# Tuning a minibinder against a HicA toxin

A histidine on a strand, just past a small glycine-serine loop, is the landmark of this site on a HicA-family addiction module toxin from Cysteiniphilum. The binder set against it was a helical protein of 88 residues. All structures and binding outcomes here were computed, and none has been checked by experiment.

Target sequence: MITMPVSAKFVLNELLKNGWQLARVTGSHHILKKNDITIALPVHGSKDLKLGLLKDIEKKSKIKFKK

Starting binder: QNKTNRPLTKREKREIRRIARRTAREIKRALKKAKNKKEVDRIYDEYFDRASEEIEETFNIEPINLEQLEGMAYFEPHYDRRLRELAQ

Predicted structure:
Amino acid sequence: MITMPVSAKFVLNELLKNGWQLARVTGSHHILKKNDITIALPVHGSKDLKLGLLKDIEKKSKIKFKK
Amino acid sequence: QNKTNRPLTKREKREIRRIARRTAREIKRALKKAKNKKEVDRIYDEYFDRASEEIEETFNIEPINLEQLEGMAYFEPHYDRRLRELAQ
């Protein structure tokens, strides 16, 4: 199903709410970890994530990001 | 362009390591010009994104594949060192 675009900030907040731990920020790259899984999330202001990147994060986190 | 999040072959991992090592040398050199944290962040992101795009195009994969990318381990020491130098 096609969904509305979502911002990197929204995804970051949702990951944190779902037990992901912000391990490190290097430049714009926010590195989140949970259960030995790592997600790297580039946060550039309020920009929306590219669909492919969003789908990958949804797969790894098992979270669907919808507003 | 439809990119995938897929397992990488041994050959692909070797090529990614080669790209990461080259990029790390470029990052180290470029960060010498950074005068503050904002510039360090900008330069790091520029070179990281460039390397990620090269890998994405070469192997048709998403940049979120950081465990297969391995570039984080090659890049971060130079980022950290430069920030320490500027904090003196």
């Amino acid at each position: 199903m096609i969904t509305m675009p979502v911002s990197a900030k929204f995804v970051l907040n949702e990951l944190l709410k779902n037990g992901w731990q912000l391990a490190r920020v290097t430049g714009s790259h926010h590195i989140l970890k949970k259960n030995d899984i790592t997600i790297a999330l580039p946060v550039h202001g309020s920009k929306d994530l590219k669909l492919g990147l969003l789908k990958d994060i949804e797969k790894k986190s098992k979270i669907k990001f919808k507003k | 362009q439809n990119k995938t999040n897929r397992p990488l072959t041994k050959r692909e991992k070797r090529e990614i390591r080669r790209i990461a090592r080259r990029t790390a040398r470029e990052i180290k050199r470029a960060l010498k010009k950074a005068k503050n944290k904002k510039e360090v962040d900008r330069i790091y992101d520029e070179y990281f994104d460039r390397a990620s795009e090269e890998i994405e195009e070469t192997f048709n994969i998403e940049p979120i594949n950081l465990e297969q990318l391995e570039g984080m381990a090659y890049f971060e020491p130079h980022y950290d060192r430069r920030l320490r130098e500027l904090a003196q």

That histidine, the target's H29, lay against the binder's F48. Each round changed the binder and compared it with the incumbent, the best design up to that point.

## Round 1: D45Q

The binder's D45, in helix 2, sat against target G27 and S28 and hydrogen-bonded to the backbone and side chain of S28. With D45Q, the binder was predicted to bind far less readily. No reliable complex emerged. A short carboxylate probably suited this loop better than a longer, neutral amide.

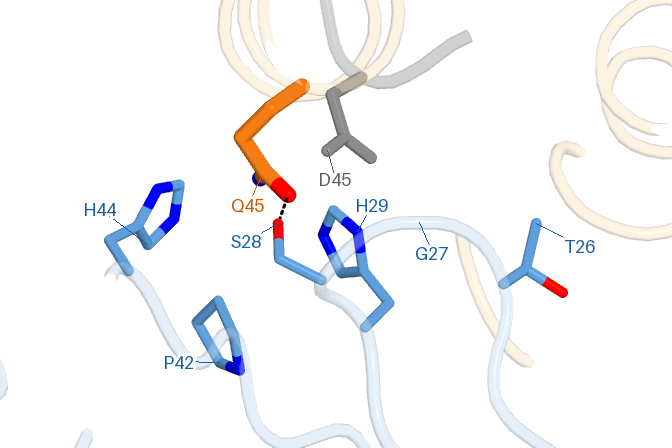
D45Q near target G27, S28 and H29, with the old side chain gray, the new one orange and target residues blue. Throughout, dashed lines are the polar contacts of just the one model drawn; the discussion ignores those that don't recur across predictions.

## Round 2: D45L+E76L

D45 held the same loop, while E76 in helix 3 formed a salt bridge with target R24. Per the model, D45L+E76L probably impaired recognition severely. The binder's placement became uncertain. Leucine can supply neither polar interaction, though the two losses could not be weighed separately.

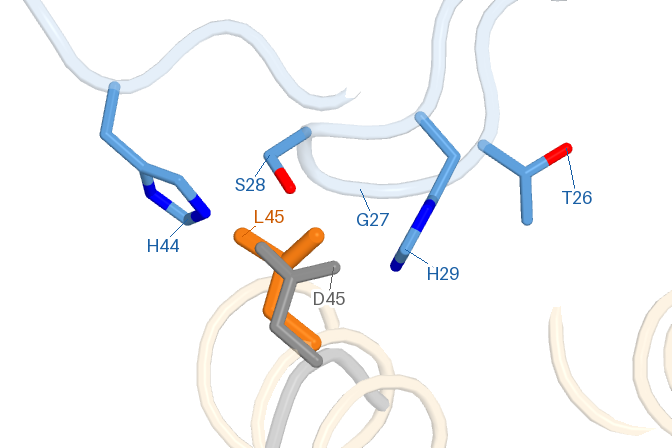
D45L, laid onto the earlier design's pose, near target G27, S28 and H29.

## Round 3: D41Q+Y44Q+I64L+E76D

In helix 2, D41 touched target G27 and Y44 touched T26. The loop residue I64 rested on target A40, L53 and D56, and E76 paired with R24. Together the changes seemed to diminish predicted affinity sharply. No convincing pose was found. Removing a ring, reshaping a hydrophobic contact or shortening an acid could each have contributed.

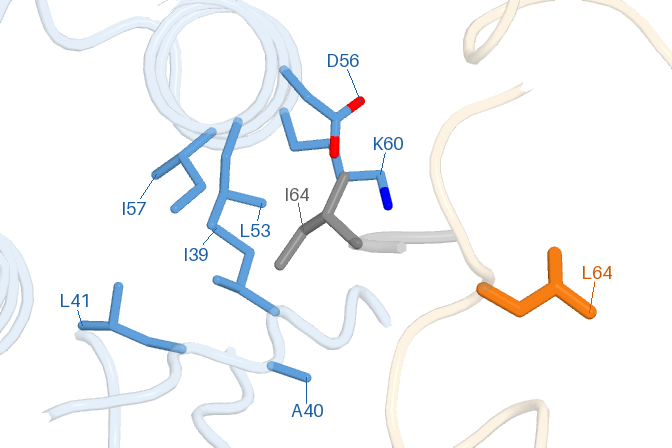
I64L, laid onto the earlier design's pose, near target A40, L53 and D56.

## Round 4: D80P

D80, in helix 3, also formed a salt bridge with target R24. D80P was predicted to be a poorer binder than the incumbent. Its position on the target was unresolved. Proline removed the charge and, lacking a backbone NH, may also have distorted the helix.

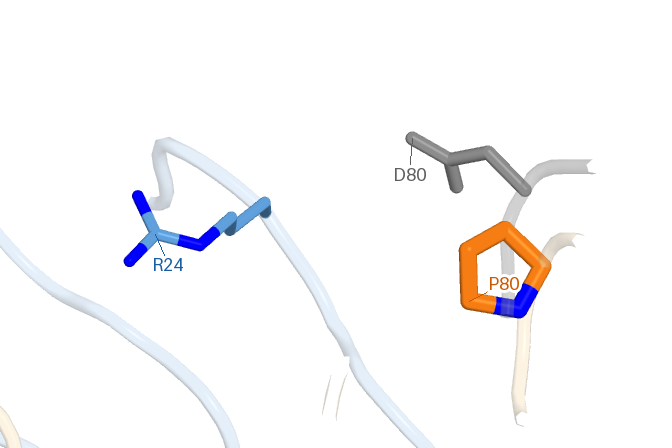
D80P beside target R24.

## Round 5: D41L+E62R

D41 lay against target G27, and the loop residue E62 just grazed target G52 and L53. D41L+E62R weakened computed binding. The model settled on no dependable arrangement. Losing two acids and adding an arginine may have been unfavorable against this lysine-rich target.

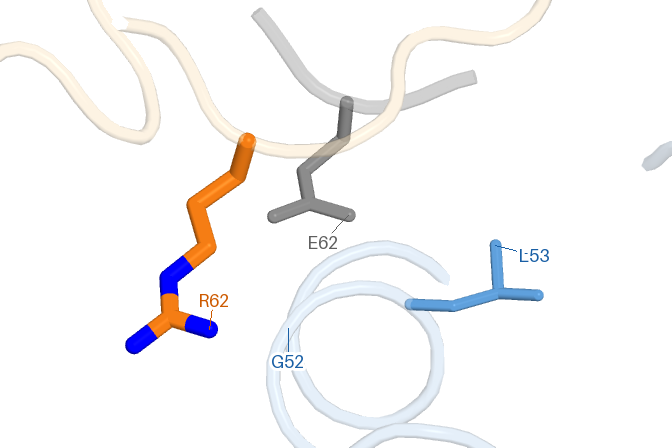
E62R near target G52 and L53.

## Round 6: D41G+D45S+N65M+E67D

D41 and D45 met the target's G27–S28 loop. In helix 3, N65 brushed target K60, while E67 had no lasting partner. Carrying these changes, the binder was expected to bind less readily. Again the pose was uncertain. Loss of the D45 carboxylate was a plausible cause, but glycine could also have loosened helix 2. The starting design remained the incumbent.

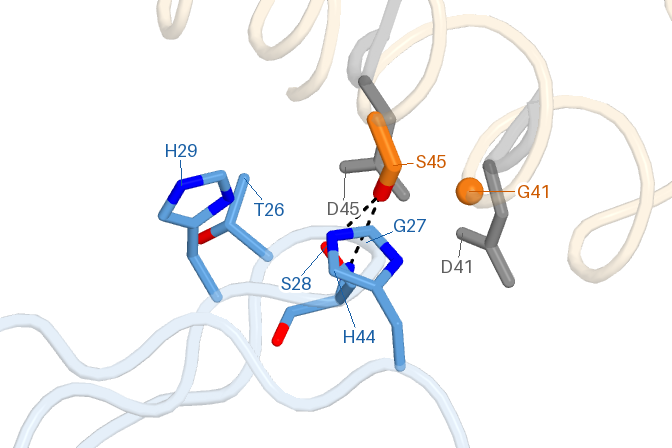
D45S and D41G near target T26, G27 and S28.

## Round 7: N5I+Y44F+S52T+Q68R

The loop residue N5 hydrogen-bonded to target D56, and Y44 touched target T26. The binder's S52 (helix 2) and Q68 (helix 3) made no consistent contact. Per the model, the set probably enhanced recognition, and it became the incumbent.

The pose shifted. I5 met target G52, F44 spanned T26 and H29, and R68 reached L53, while T52 stayed clear. The binder's N65 gained a hydrogen bond to the target's A40 backbone and contact with K60, and its L69 met target T38. This broader footprint likely helped, though no single change could be credited.

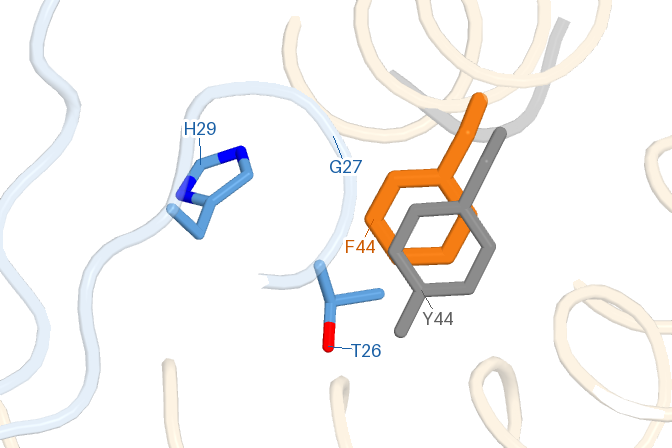
Y44F near target T26, G27 and H29.

## Round 8: F44M+E56L

F44 covered target T26 and H29, and the binder's E56, in helix 2, formed a salt bridge with target K50. F44M+E56L seemed to cut predicted affinity drastically. No trustworthy complex remained. Trading a flat ring for a flexible chain, losing the charge pair, or both may have been responsible.

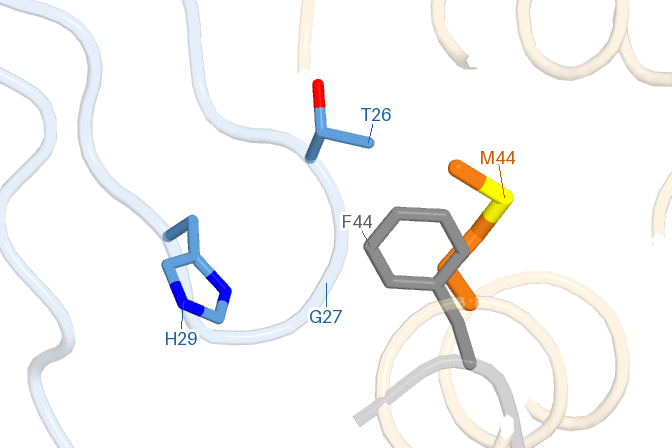
F44M near target T26, G27 and H29.

## Round 9: P63V

P63, in the loop before helix 3, had no stable contact with the target. P63V was predicted to be a far better binder than the incumbent, and replaced it.

The valine made no contact either, but other residues gained some. D41 hydrogen-bonded to the target's G27 backbone, N65 to its T38 backbone, and R68 met its P42. Releasing proline's backbone constraint may have let the neighboring residues seat better.

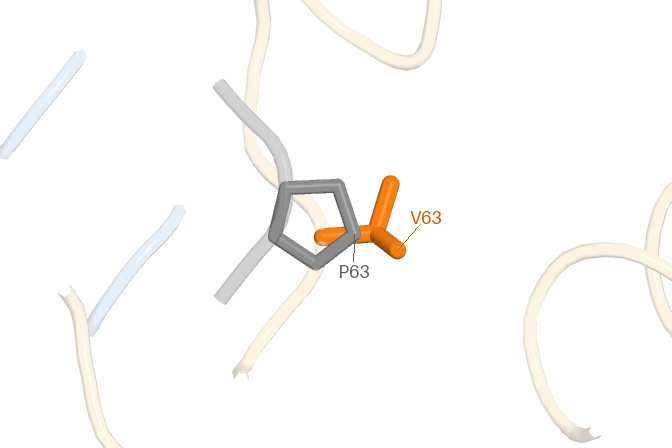
P63V, with no target residue close enough to draw.

## Round 10: F48T+M72S+E76R+D80Q

F48 touched target H29, and M72 in helix 3 touched T26 and H29. E76 and D80 both paired with target R24, and E76 also hydrogen-bonded to T26. These changes greatly weakened modelled binding.

In a shifted pose, T48 hydrogen-bonded to target H29, S72 and Q80 lost touch, and R76 put positive charge beside target R24. The binder's E67 picked up a salt bridge to R24, but the D41 and N65 bonds gained in round 9 disappeared. Repulsion and thinner hydrophobic cover probably outweighed the new contacts.

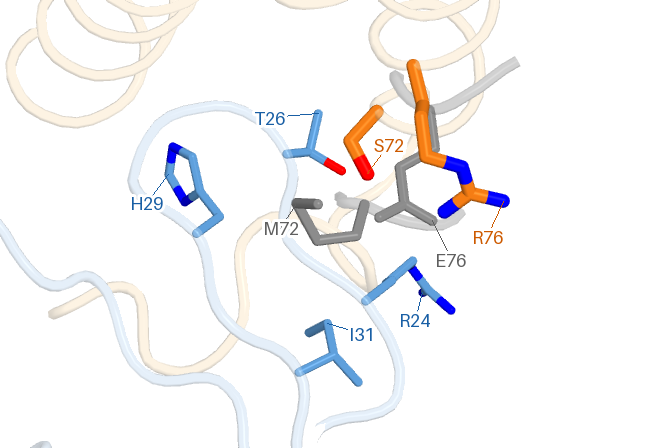
E76R and M72S near target R24, T26, H29 and I31.

## Round 11: L66E

L66, early in helix 3, had no regular partner on the target. With L66E, the binder was predicted to bind more readily, and the change was kept. E66 also stayed out of contact, so the interface did not explain the gain. Glutamate may have stabilized the start of the helix or complemented the target's positive charge from a distance.

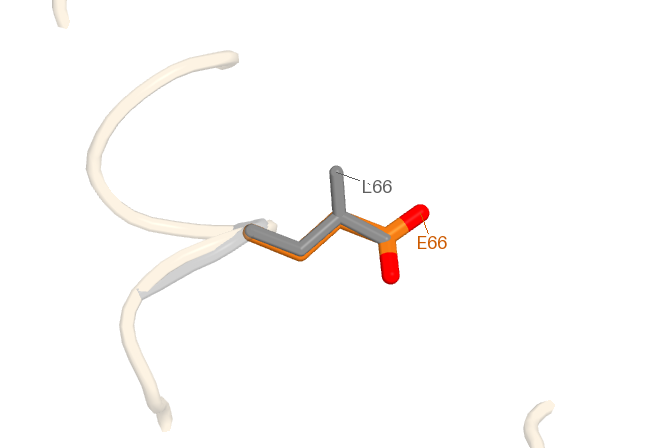
L66E, with no target residue within drawing range.

## Round 12: R18A

R18, in helix 1, lay off the interface. Per the model, R18A probably left recognition intact, and the incumbent stayed. Alanine made no contact either, suggesting that this side chain mattered little.

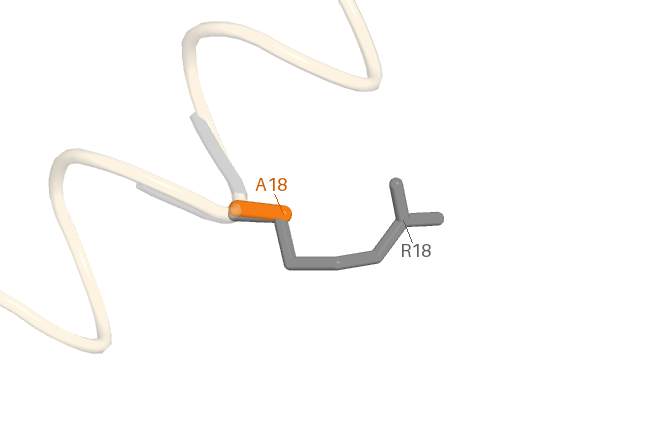
R18A, with no target residue near enough to show.

## Round 13: A20L+I27L

The binder's A20 and I27, both in helix 1, made no sustained target contact. A20L+I27L seemed to enhance predicted affinity and was carried forward.

Neither leucine reached the target. Elsewhere, R68 gained contact with target A40, and Y79 lost a hydrogen bond to the target's G27 backbone. That exchange hardly explained the result, which may have reflected better packing within the binder.

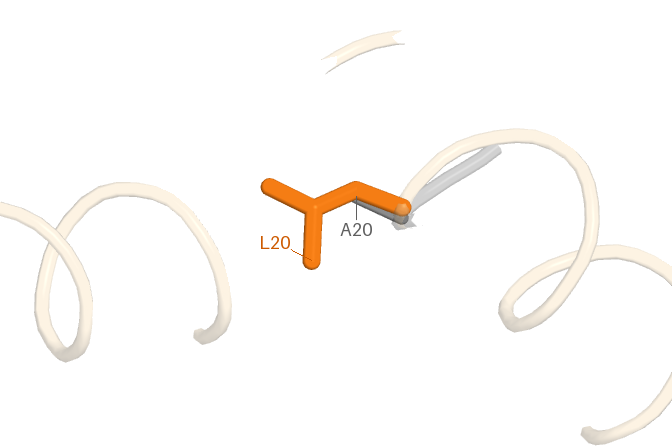
A20L, with no target residue close enough to appear.

## Round 14: D45A+E62G+N65P+E76L

D45 held target S28, and E76 held R24 and T26. E62 now hydrogen-bonded to the backbone of target G52 and L53. N65 bonded to the backbone of target T38 and A40 and, through its own backbone, to D56. The variant was predicted to be a far poorer binder than the incumbent.

It could not be placed with confidence. None of the new side chains could hydrogen-bond, and proline also lacked a backbone donor, so several anchors probably went at once.

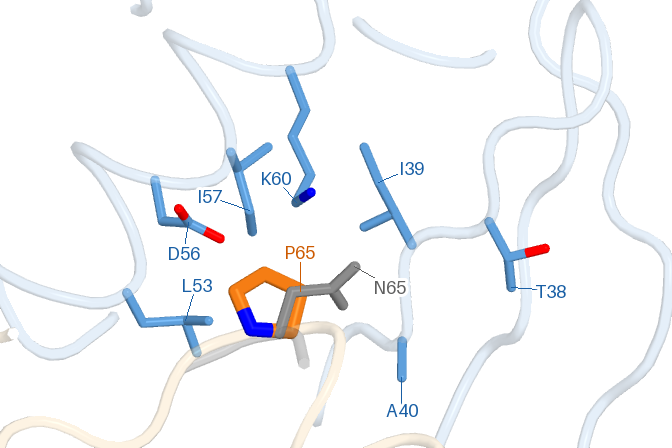
N65P near target T38, A40, D56 and K60.

## Round 15: Y79K

Y79, in helix 3, rested against target T26. Y79K left computed binding about as it was and was not adopted.

K79 kept that contact and added a hydrogen bond to T26. Meanwhile E76 lost its close packing with target R24 and T26, and D80 lost its salt bridge. Gains and losses may have canceled. The D80 bridge thus looked dispensable, hinting that proline's effect on the helix mattered in round 4.

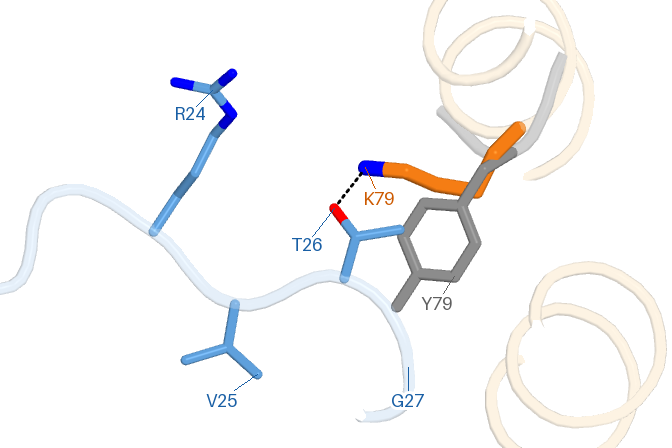
Y79K near target R24, T26 and G27.

## Round 16: F44Y+E66L+E67I+R68Q

F44 lay on target T26 and H29, while E66 and E67 were out of contact. R68 hydrogen-bonded to target H29 and the A40 backbone, and lay along A40, P42 and L53. With these changes, the binder was expected to bind far less readily.

Y44 kept the ring's contacts, and L66 and I67 made none. Q68 retained only target P42, and M72 lost target T26. Losing arginine's reach was a likely contributor, but the set also undid the favorable L66E.

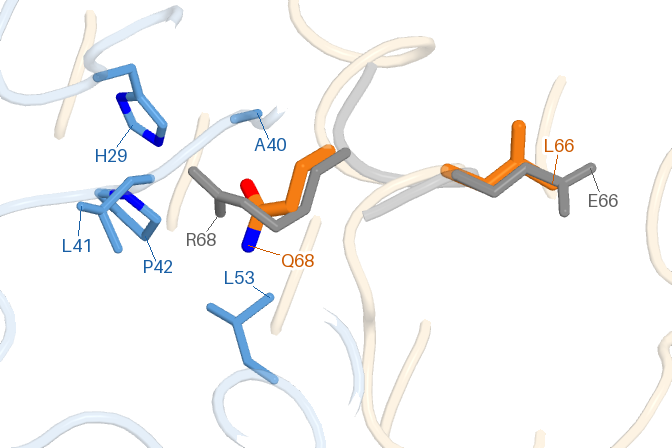
R68Q and E66L, with target H29, A40, P42 and L53.

## The final design

The round 13 design was the best overall, carrying N5I+A20L+I27L+Y44F+S52T+P63V+L66E+Q68R. It was predicted to bind far better than the start, with a confidently modelled interface.

Final binder: QNKTIRPLTKREKREIRRILRRTARELKRALKKAKNKKEVDRIFDEYFDRATEEIEETFNIEVINEERLEGMAYFEPHYDRRLRELAQ

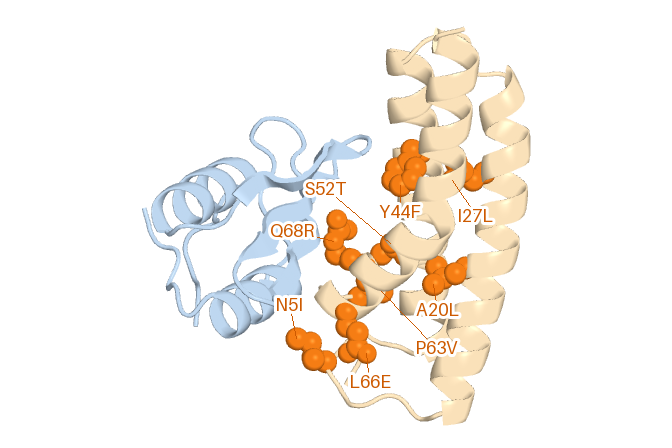
The final complex, target pale blue and binder pale orange, with side chains that differ from the start as orange spheres.

## What this target wants

The predictions favored a short acid at binder position 45 for the target's G27–S28 loop, with D41 alongside. Every variant that replaced D45 fared worse, including one that changed nothing else.

The other interface preferences rested on grouped changes and were less certain. Rings at binder positions 44 and 48, with methionine at 72, covered the target's T26, H29 and I31. Binder glutamates at 76 and 56 paired with target R24 and K50. E62 and N65 supplied hydrogen bonds to the target's backbone, hydrophobic I64 and L69 lay near them, and a long arginine at 68 bridged target H29 and A40.

Away from the contacts, the predictions favored valine over proline at binder position 63, glutamate at 66, and leucines at 20 and 27 as a pair. Positions 18 and 79 tolerated the changes tried. The modelled results argued against proline in helix 3, positive charge beside target R24, shrinking the cover over target H29, and replacing the polar anchors with side chains that cannot hydrogen-bond.